# A nanobody against the helix and strand of D-tyrosyl-tRNA(Tyr) deacylase

An arginine on a strand stood out at this site, offering a binder both a charged side chain and backbone for hydrogen bonding, beside a helix bearing two adjacent lysines. The target was bacterial D-tyrosyl-tRNA(Tyr) deacylase. All structures and binding effects described here were predicted, and none were measured.

Target sequence: MISHVVMWKLKNISEGDEVVRRLKNLEGKIPGLISIEAGADTNRSDAAWDVVLISTHESKDALDSYQVHPDHMEVKKFIGSVAAERAVVDFSGS

Starting nanobody: QVQLQESGGGLVQAGGSLRLSCAASRSDSLIIYRNWYRQPPGMQRELVATINKPGIAGYADSVKGRFTISRDRARNTVYLQMNSLKPEDTGVYYCNAFVEDEITGKTYDYWGQGTQVTVSS

In silico complex, binder last:
């Protein structure tokens, strides 16, 4: 099982809700995607990023398939139009 | 800048095959996907097939098992083999190169001019 964690800083934080909605809409649509959670940061500390994705995938192969799935490609294109910075951690969980 | 040029479109009878080509003017390490989209008559452009840097392919449900995307890295060219064509596959096919700056998350596209595919019954 692979955990996929992505954070973004957005050009305009007002886009955060739309990013979250598009990410959550992937739930149930992609084979091998176990769960998806997304949210906009609420605390707004000095170190805060703007939006997070936390998804879990059955395997590395499932994560790879997620990356090329048409529904994911549409979401990635939208996020890319509003993103300023991106960070990612992928790790093995139980 | 990367310039993309499609070729291989045409008229074919249902059940037939076509192979589209998309030559890129140069390679670019920031290109993360090479894609084929299509625009059916009176409809919006839709993603048909994608291939990423490592060579993993993804397909729209409507074409799985009939279409195959492949790449010739030496020629900077991507192909779409379209088998068992149906009238529903009719449309203008566009190749696309999708760029992402992994640090900023910023994305943009290069597009070809399009090639017509017409499938008659």
């Amino acid at each position: 099982m692979i955990s996929h964690v992505v954070m973004w800083k957005l050009k305009n934080i007002s886009e955060g809700d739309e990013v979250v909605r598009r990410l959550k809409n992937l739930e149930g649509k992609i084979p091998g995607l176990i769960s998806i959670e997304a949210g906009a940061d609420t605390n707004r500390s000095d170190a805060a990023w703007d939006v997070v994705l936390i998804s879990t995938h059955e395997s590395k192969d499932a994560l790879d398939s997620y990356q090329v799935h048409p529904d994911h490609m549409e979401v990635k294109k939208f996020i890319g139009s509003v993103a300023a910075e991106r960070a990612v951690v992928d790790f093995s969980g139980s | 800048q990367v310039q993309l040029q499609e070729s291989g479109g045409g008229l074919v009878q249902a059940g037939g095959s076509l192979r589209l080509s998309c030559a890129a003017s140069r390679s670019d390490s920031l290109i993360i996907y090479r894609n084929w989209y299509r625009q059916p008559p009176g409809m919006q452009r839709e993603l048909v097939a994608t291939i990423n840097k490592p060579g993993i392919a993804g397909y729209a449900d409507s074409v799985k098992g009939r279409f195959t995307i492949s790449r010739d890295r030496a020629r900077n060219t991507v192909y779409l083999q379209m088998n068992s064509l149906k009238p529903e596959d009719t449309g203008v096919y566009y190749c696309n190169a999708f760029v992402e700056d992994e640090i900023t998350g910023k994305t943009y596209d290069y597009w070809g001019q399009g090639t017509q595919v017409t499938v008659s019954s």

Numbering runs sequentially along each chain rather than by an antibody scheme, and all mutations were in the nanobody. Initially, its CDR1 and CDR2 loops and framework Leu47 lay against the target's helical stretch from Asp64 to Lys76, while CDR3 reached from Lys76 and Lys77 to the strand at Glu85 and Arg86. Each design was made from, and compared with, the current lead, beginning with this nanobody.

## The lysine pair and neighboring strand

The first design changed isoleucine 32 to valine, glutamate 100 to leucine and aspartate 109 to glutamate. Ile32 had rested against target Lys76, Glu100 had formed salt bridges with Lys76 and Arg86, and Asp109 another with Lys77. The calculation strongly disfavored the combination. No reliable pose emerged, possibly because both acidic contacts were disturbed together.

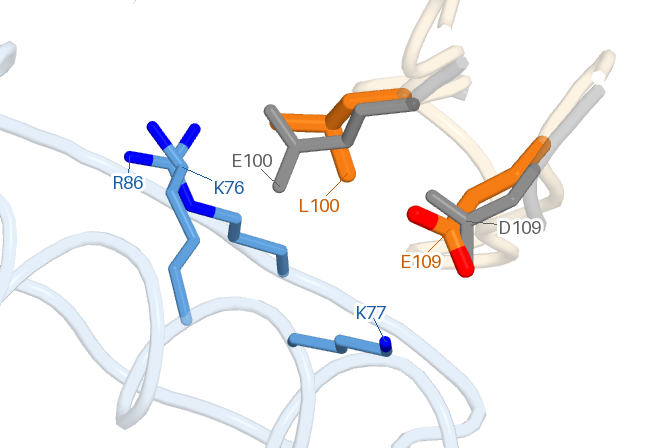
Glutamate 100 to leucine and aspartate 109 to glutamate, with old side chains gray, new ones orange, and target Lys76, Lys77 and Arg86 blue. Dashes in these pictures mark polar contacts in a single prediction; the text follows the consensus of the predictions, so the two can differ.

Aspartate 109 to glutamate was next paired with lysine 106 to arginine, altering the partner of target Lys77 and a residue that grazed Gly80. By the model, this design was far less likely to bind and could not be placed confidently. The mutation shared with the previous design suggested that the Lys77 salt bridge was sensitive to side-chain length, though it was never tested alone.

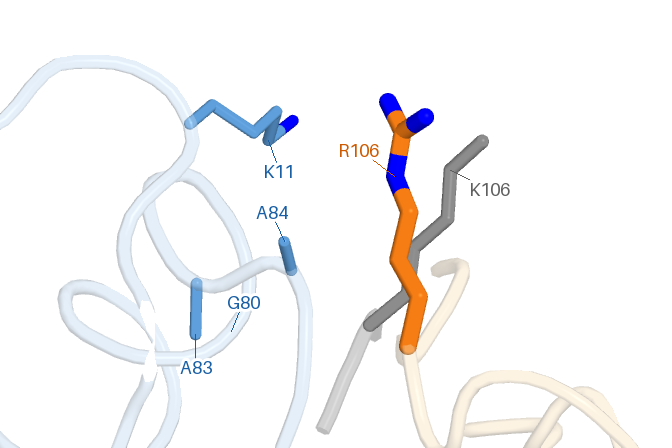
Lysine 106 to arginine, with target Lys11, Gly80, Ala83 and Ala84.

Another design changed threonine 50 to lysine and threonine 104 to asparagine. Thr50 had touched target Val68, while Thr104 had shared a backbone hydrogen bond with Glu85. The pair was computed to be highly unfavorable, with no dependable pose. A long, charged side chain may have been a poor neighbor for the hydrophobic valine.

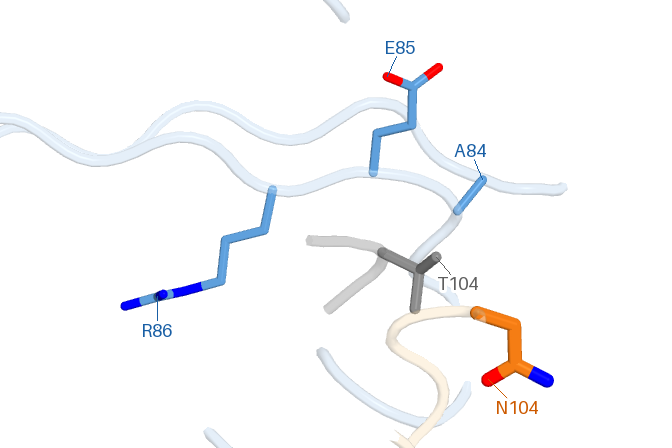
Threonine 104 to asparagine, laid onto the earlier pose beside target Ala84, Glu85 and Arg86.

Isoleucine 32 to valine returned with phenylalanine 98 to leucine. Both original residues had touched target Lys76, and Phe98 also Lys77. The calculation favored this design, which became the current lead. Leu98 kept the Lys77 contact, while Val32 made no lasting contact. Leucine may have fitted the lysine's hydrocarbon stem more comfortably, but the contacts alone did not explain the gain.

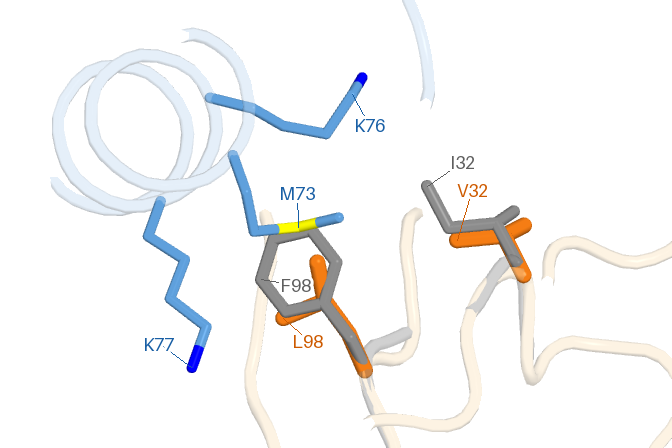
Phenylalanine 98 to leucine and isoleucine 32 to valine, with target Met73, Lys76 and Lys77.

Next came isoleucine 103 to leucine and lysine 106 to glutamine. Ile103 had paired its backbone with target Arg86, and Lys106 had skimmed Lys11, Gly80, Ala83 and Ala84. The design was more likely to bind, by the model, and both mutations were kept. Leu103 preserved the pairing, while Gln106 lay against target Lys11 and hydrogen bonded to the Ala83 backbone. A neutral amide plausibly relieved repulsion between lysines while supplying that bond.

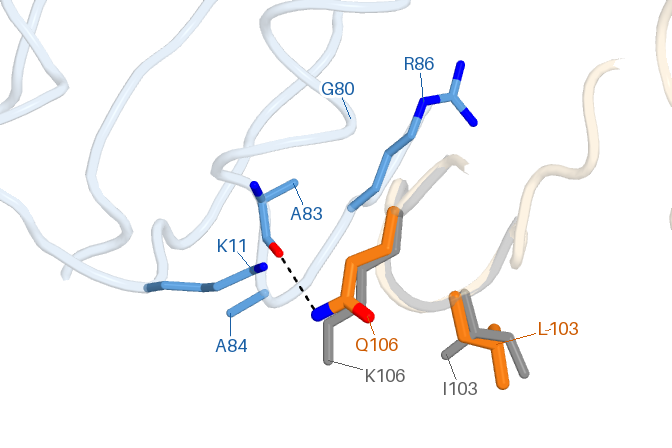
Lysine 106 to glutamine and isoleucine 103 to leucine, with target Lys11, Ala83 and Arg86.

## The Val68 patch and the Gly80 region

In CDR2, threonine 50 to tryptophan accompanied alanine 57 to valine. Both old residues had met target Val68, the alanine only faintly. The calculation disfavored them by a wide margin. Trp50 reached target Pro70, which binder Leu47 no longer contacted, and Val57 found no steady partner. Binder Tyr33 left target Lys76 and exchanged its bond to the Gln67 backbone for bonds to the Val68 and His69 backbones. The bulky indole probably displaced its neighbors.

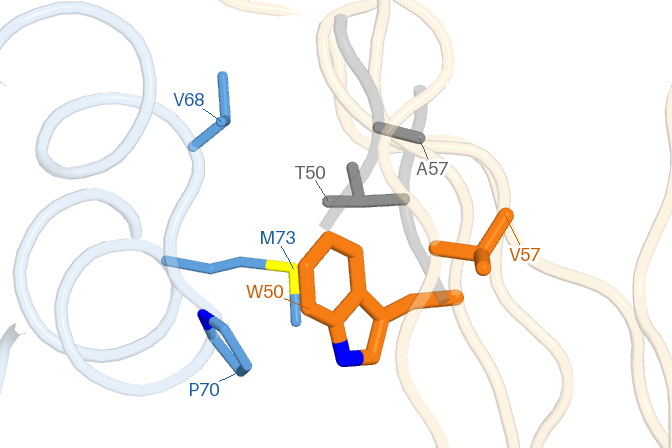
Threonine 50 to tryptophan and alanine 57 to valine, with target Val68, Pro70 and Met73.

The following design changed asparagine 96 to glutamine and glycine 105 to glutamine. Asn96 had brushed target Lys77, and Gly105 had lightly touched Ile79, Gly80, Ala83 and Arg86. This was computed to be very unfavorable. Gln96 remained marginal, while Gln105 contacted target Ala84 through Arg86 and hydrogen bonded to the arginine. However, binder Leu103 and Thr104 lost their backbone bonds, suggesting that the added side chain pried the loop from the strand.

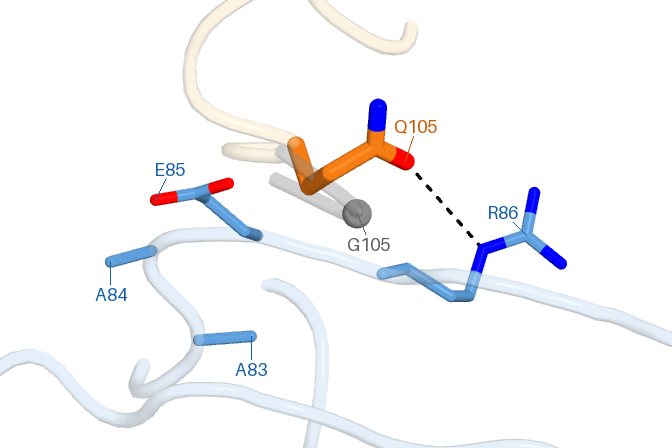
Glycine 105 to glutamine, with target Ala83, Ala84, Glu85 and Arg86.

Tyrosine 59 to threonine and asparagine 96 to serine altered residues that just reached target Pro70 and Lys77, respectively. Binding was much less likely, by the model. Thr59 still grazed the proline and Ser96 had no persistent contact, changes too small to explain the loss.

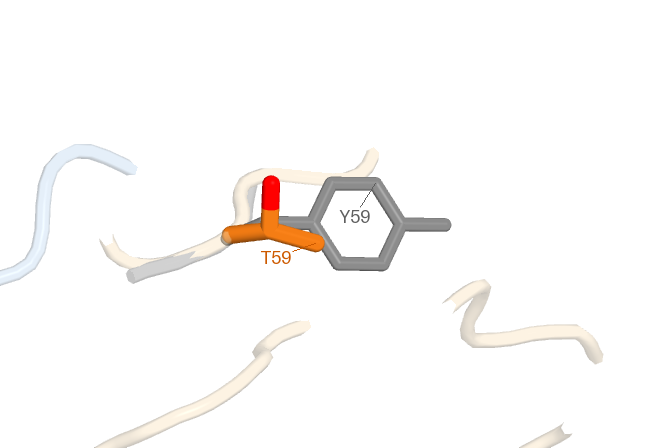
Tyrosine 59 to threonine, with no target residue near enough to draw.

One design combined asparagine 35 to glycine, glutamate 102 to methionine and threonine 107 to serine. Asn35 and Glu102 had brushed target Met73 and Arg86, respectively, while Thr107 had sat against Gly80 and bonded to its backbone. The calculation disfavored the set. Gly35 lost contact, Met102 stayed peripheral, and Ser107 kept only the backbone bond. Losing threonine's methyl group may have mattered, despite added packing by binder Leu98 and Asp109 against the target lysines.

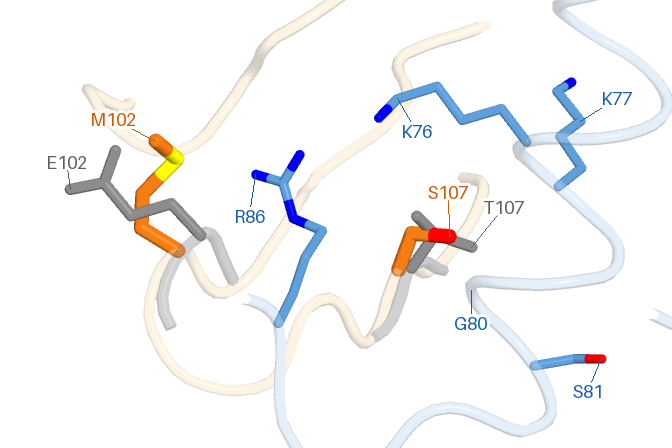
Threonine 107 to serine and glutamate 102 to methionine, with target Gly80, Ser81 and Arg86.

## Arg86 and the helical face

Glutamate 100 to phenylalanine came with aspartate 101 to asparagine. Glu100 had bridged target Lys76 and Arg86, whereas Asp101 had no steady partner. The pair was computed to be favorable and entered the current lead. Phe100 lay against both basic residues, and binder Glu102 gained a backbone hydrogen bond to Arg86, although contacts with target Gln67, Val68 and Ala84 were lost. An aromatic ring can cover long side chains and attract their positive charges, which may have compensated for the salt bridges.

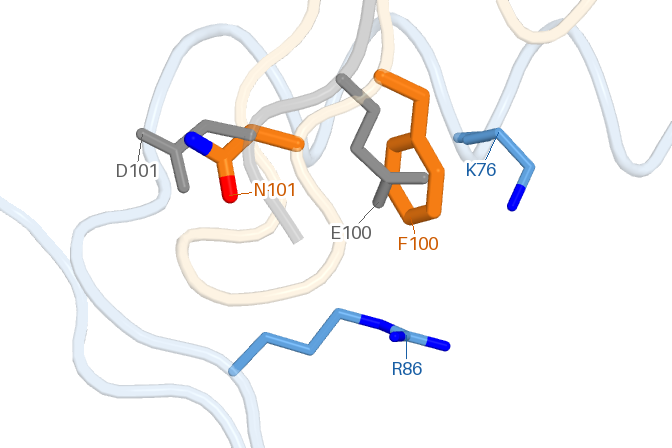
Glutamate 100 to phenylalanine and aspartate 101 to asparagine, with target Lys76 and Arg86.

The next mutations were tyrosine 33 to aspartate, asparagine 35 to aspartate and threonine 107 to glycine. Tyr33 had covered target Met73 and Lys76, Asn35 had grazed Met73, and Thr107 had held Gly80. The model made this design far less likely to bind and gave no trustworthy pose. Removing packing surface while placing two acids near a methionine probably outweighed any attraction to the lysines.

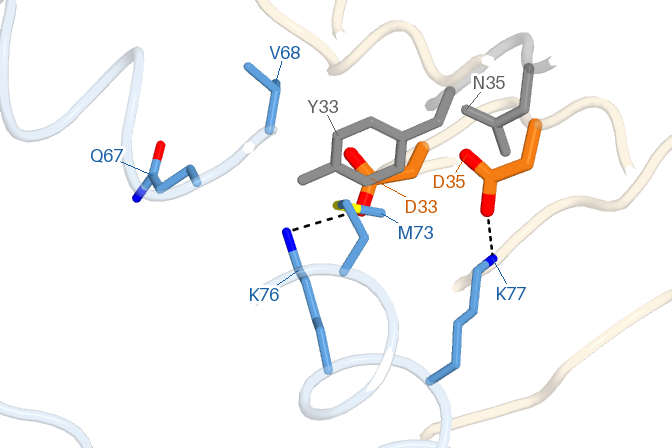
Tyrosine 33 to aspartate and asparagine 35 to aspartate, with target Met73, Lys76 and Lys77.

Isoleucine 56 to lysine and leucine 98 to serine replaced side chains resting on target Asp64 and Lys77, respectively. The calculation heavily disfavored them. Yet Lys56 formed a salt bridge with target Asp61 and a hydrogen bond with Ser65, Ser98 bonded to Lys77, and binder Tyr37 bonded to target Glu74. These polar contacts perhaps failed to repay the cost of shedding water and losing hydrophobic packing.

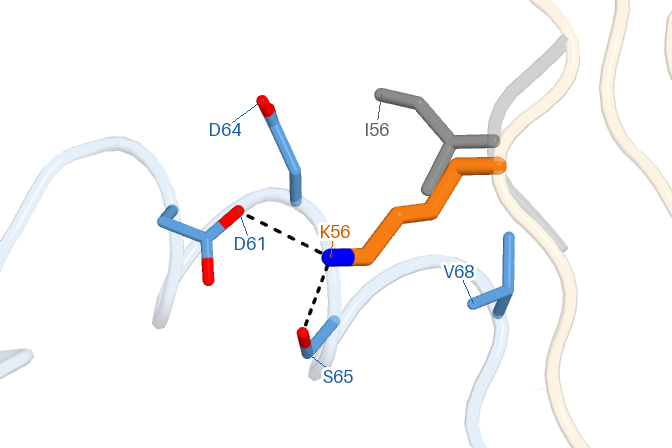
Isoleucine 56 to lysine, with target Asp61, Asp64, Ser65 and Val68.

Tyrosine 33 to methionine was then combined with aspartate 109 to tyrosine. The old ring had lain across target Met73 and Lys76, and the acid had paired with Lys77. The result was computed to be strongly unfavorable, and no convincing complex formed. Loss of either the ring or the charge could have been responsible.

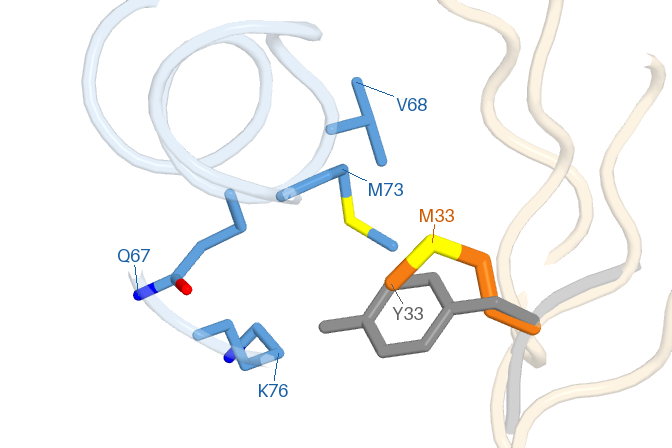
Tyrosine 33 to methionine, laid onto the earlier pose with target Gln67, Val68, Met73 and Lys76.

## The rim and center of the interface

A further design changed serine 29 to proline, isoleucine 31 to asparagine and leucine 103 to arginine. Only Leu103 had made steady contact, through its backbone to target Arg86. The calculation favored the trio, and it was carried forward. Arg103 retained that bond, Pro29 and Asn31 stayed off the target, and binder Thr50 gained contact with target Met73. Proline may have steadied CDR1, but the contacts gave no clear explanation.

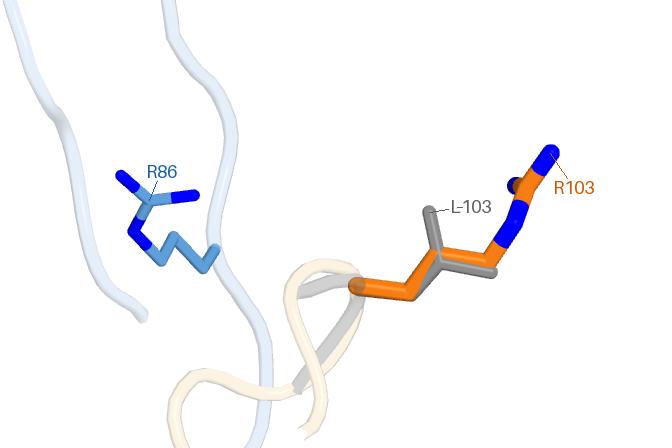
Leucine 103 to arginine, beside target Arg86.

Alanine 57 to leucine and glutamine 106 to tyrosine followed. Ala57 had skimmed target Val68, and Gln106 had bonded to the Ala83 backbone. By the model, binding became much less likely. Leu57 remained marginal and Tyr106 only brushed target Lys11 and Gly80. The lost hydrogen bond seemed the likeliest cause, even though binder Ile56 regained contact with Val68.

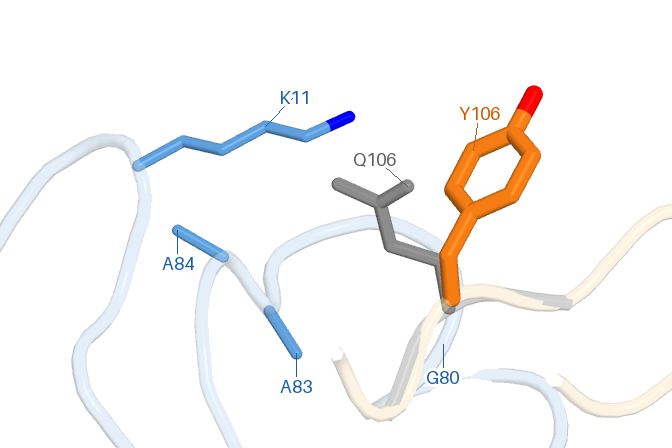
Glutamine 106 to tyrosine, with target Lys11, Gly80, Ala83 and Ala84.

Glycine 58 to isoleucine was paired with aspartate 109 to proline. Gly58 had lightly met target Val68 and Pro70, while Asp109 had held Lys77. The design was sharply disfavored by the calculation. The nanobody adopted a different pose, with Ile58 against target Lys29, Ile30 and Pro31, and Pro109 without a steady partner. Losing the salt bridge, adding bulk or both may have undone the original arrangement.

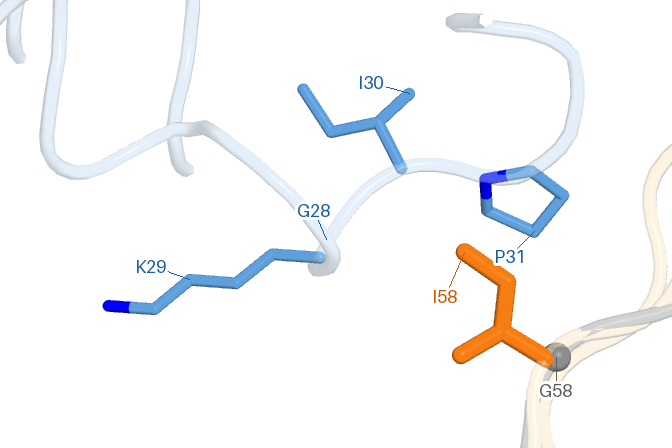
Glycine 58 to isoleucine, with the old binder laid onto the new pose near target Lys29, Ile30 and Pro31.

Another pairing was glycine 58 to aspartate with arginine 103 to histidine. The glycine had bordered target Val68 and Pro70, and the arginine had bonded through its backbone to Arg86. This was computed to be unfavorable. His103 kept the bond, while Asp58 pressed against target Val68, His69 and Pro70, a largely nonpolar patch that probably suited a carboxylate poorly.

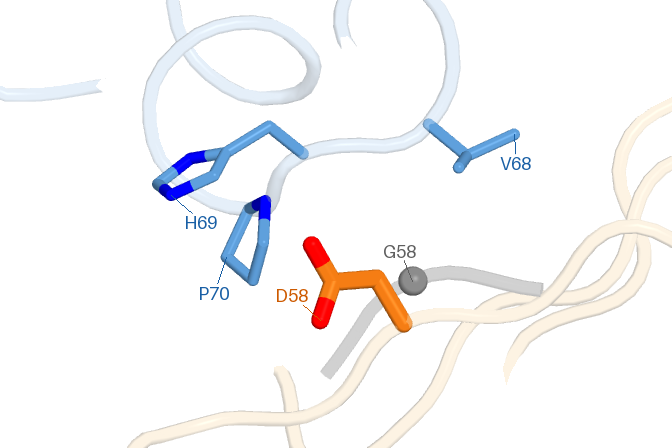
Glycine 58 to aspartate, with target Val68, His69 and Pro70.

Asparagine 35 to arginine and leucine 98 to arginine replaced a faint contact with target Met73 and a firmer one with Lys77. The design was far less likely to bind, by the model, and lacked a reliable pose. Two large cations near the target lysines plausibly caused both crowding and repulsion.

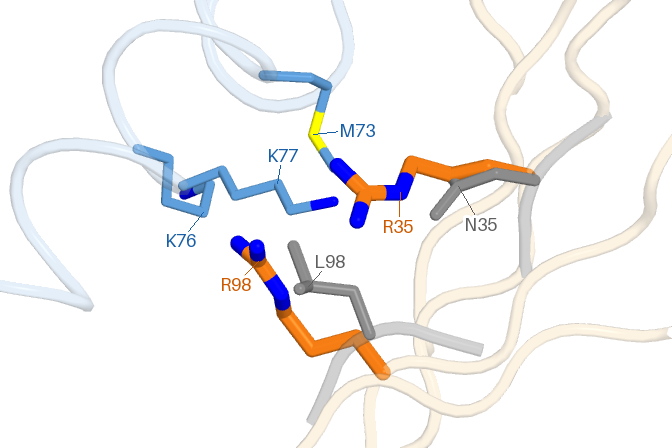
Leucine 98 to arginine and asparagine 35 to arginine, laid onto the earlier pose with target Met73, Lys76 and Lys77.

## The whole interface

The best design was the lead carrying Pro29, Asn31, Val32, Leu98, Phe100, Asn101, Arg103 and Gln106. By the model, it was far more likely to bind than the starting nanobody, and its interface was predicted with confidence.

Final nanobody: QVQLQESGGGLVQAGGSLRLSCAASRSDPLNVYRNWYRQPPGMQRELVATINKPGIAGYADSVKGRFTISRDRARNTVYLQMNSLKPEDTGVYYCNALVFNERTGQTYDYWGQGTQVTVSS

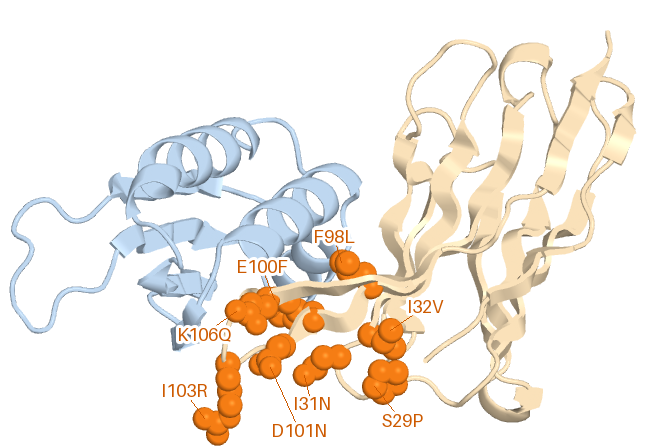
The final complex, with the target pale blue, the binder pale orange, and side chains that differ from the start as orange spheres.

Because mutations always came in groups, individual preferences remained inferences. Around target Met73, Lys76, Lys77 and Arg86, the predictions favored aromatic rings at binder positions 33 and 100, a moderate hydrophobic side chain at 98, and aspartate at 109. From target Gly80 to Arg86, they favored backbone bonds from binder residues 102, 103, 104 and 107, with glycine at 105, a neutral amide at 106 and threonine at 107. Position 103 kept its bond with several side chains.

Near target Val68 and Pro70, the predictions favored retaining binder Leu47 and small residues at 50, 57 and 58. They disfavored designs that added bulk or charge there, put charges at 33, 35 or 98, replaced Asp109, or traded backbone pairing and hydrophobic packing for extra polar side-chain contacts.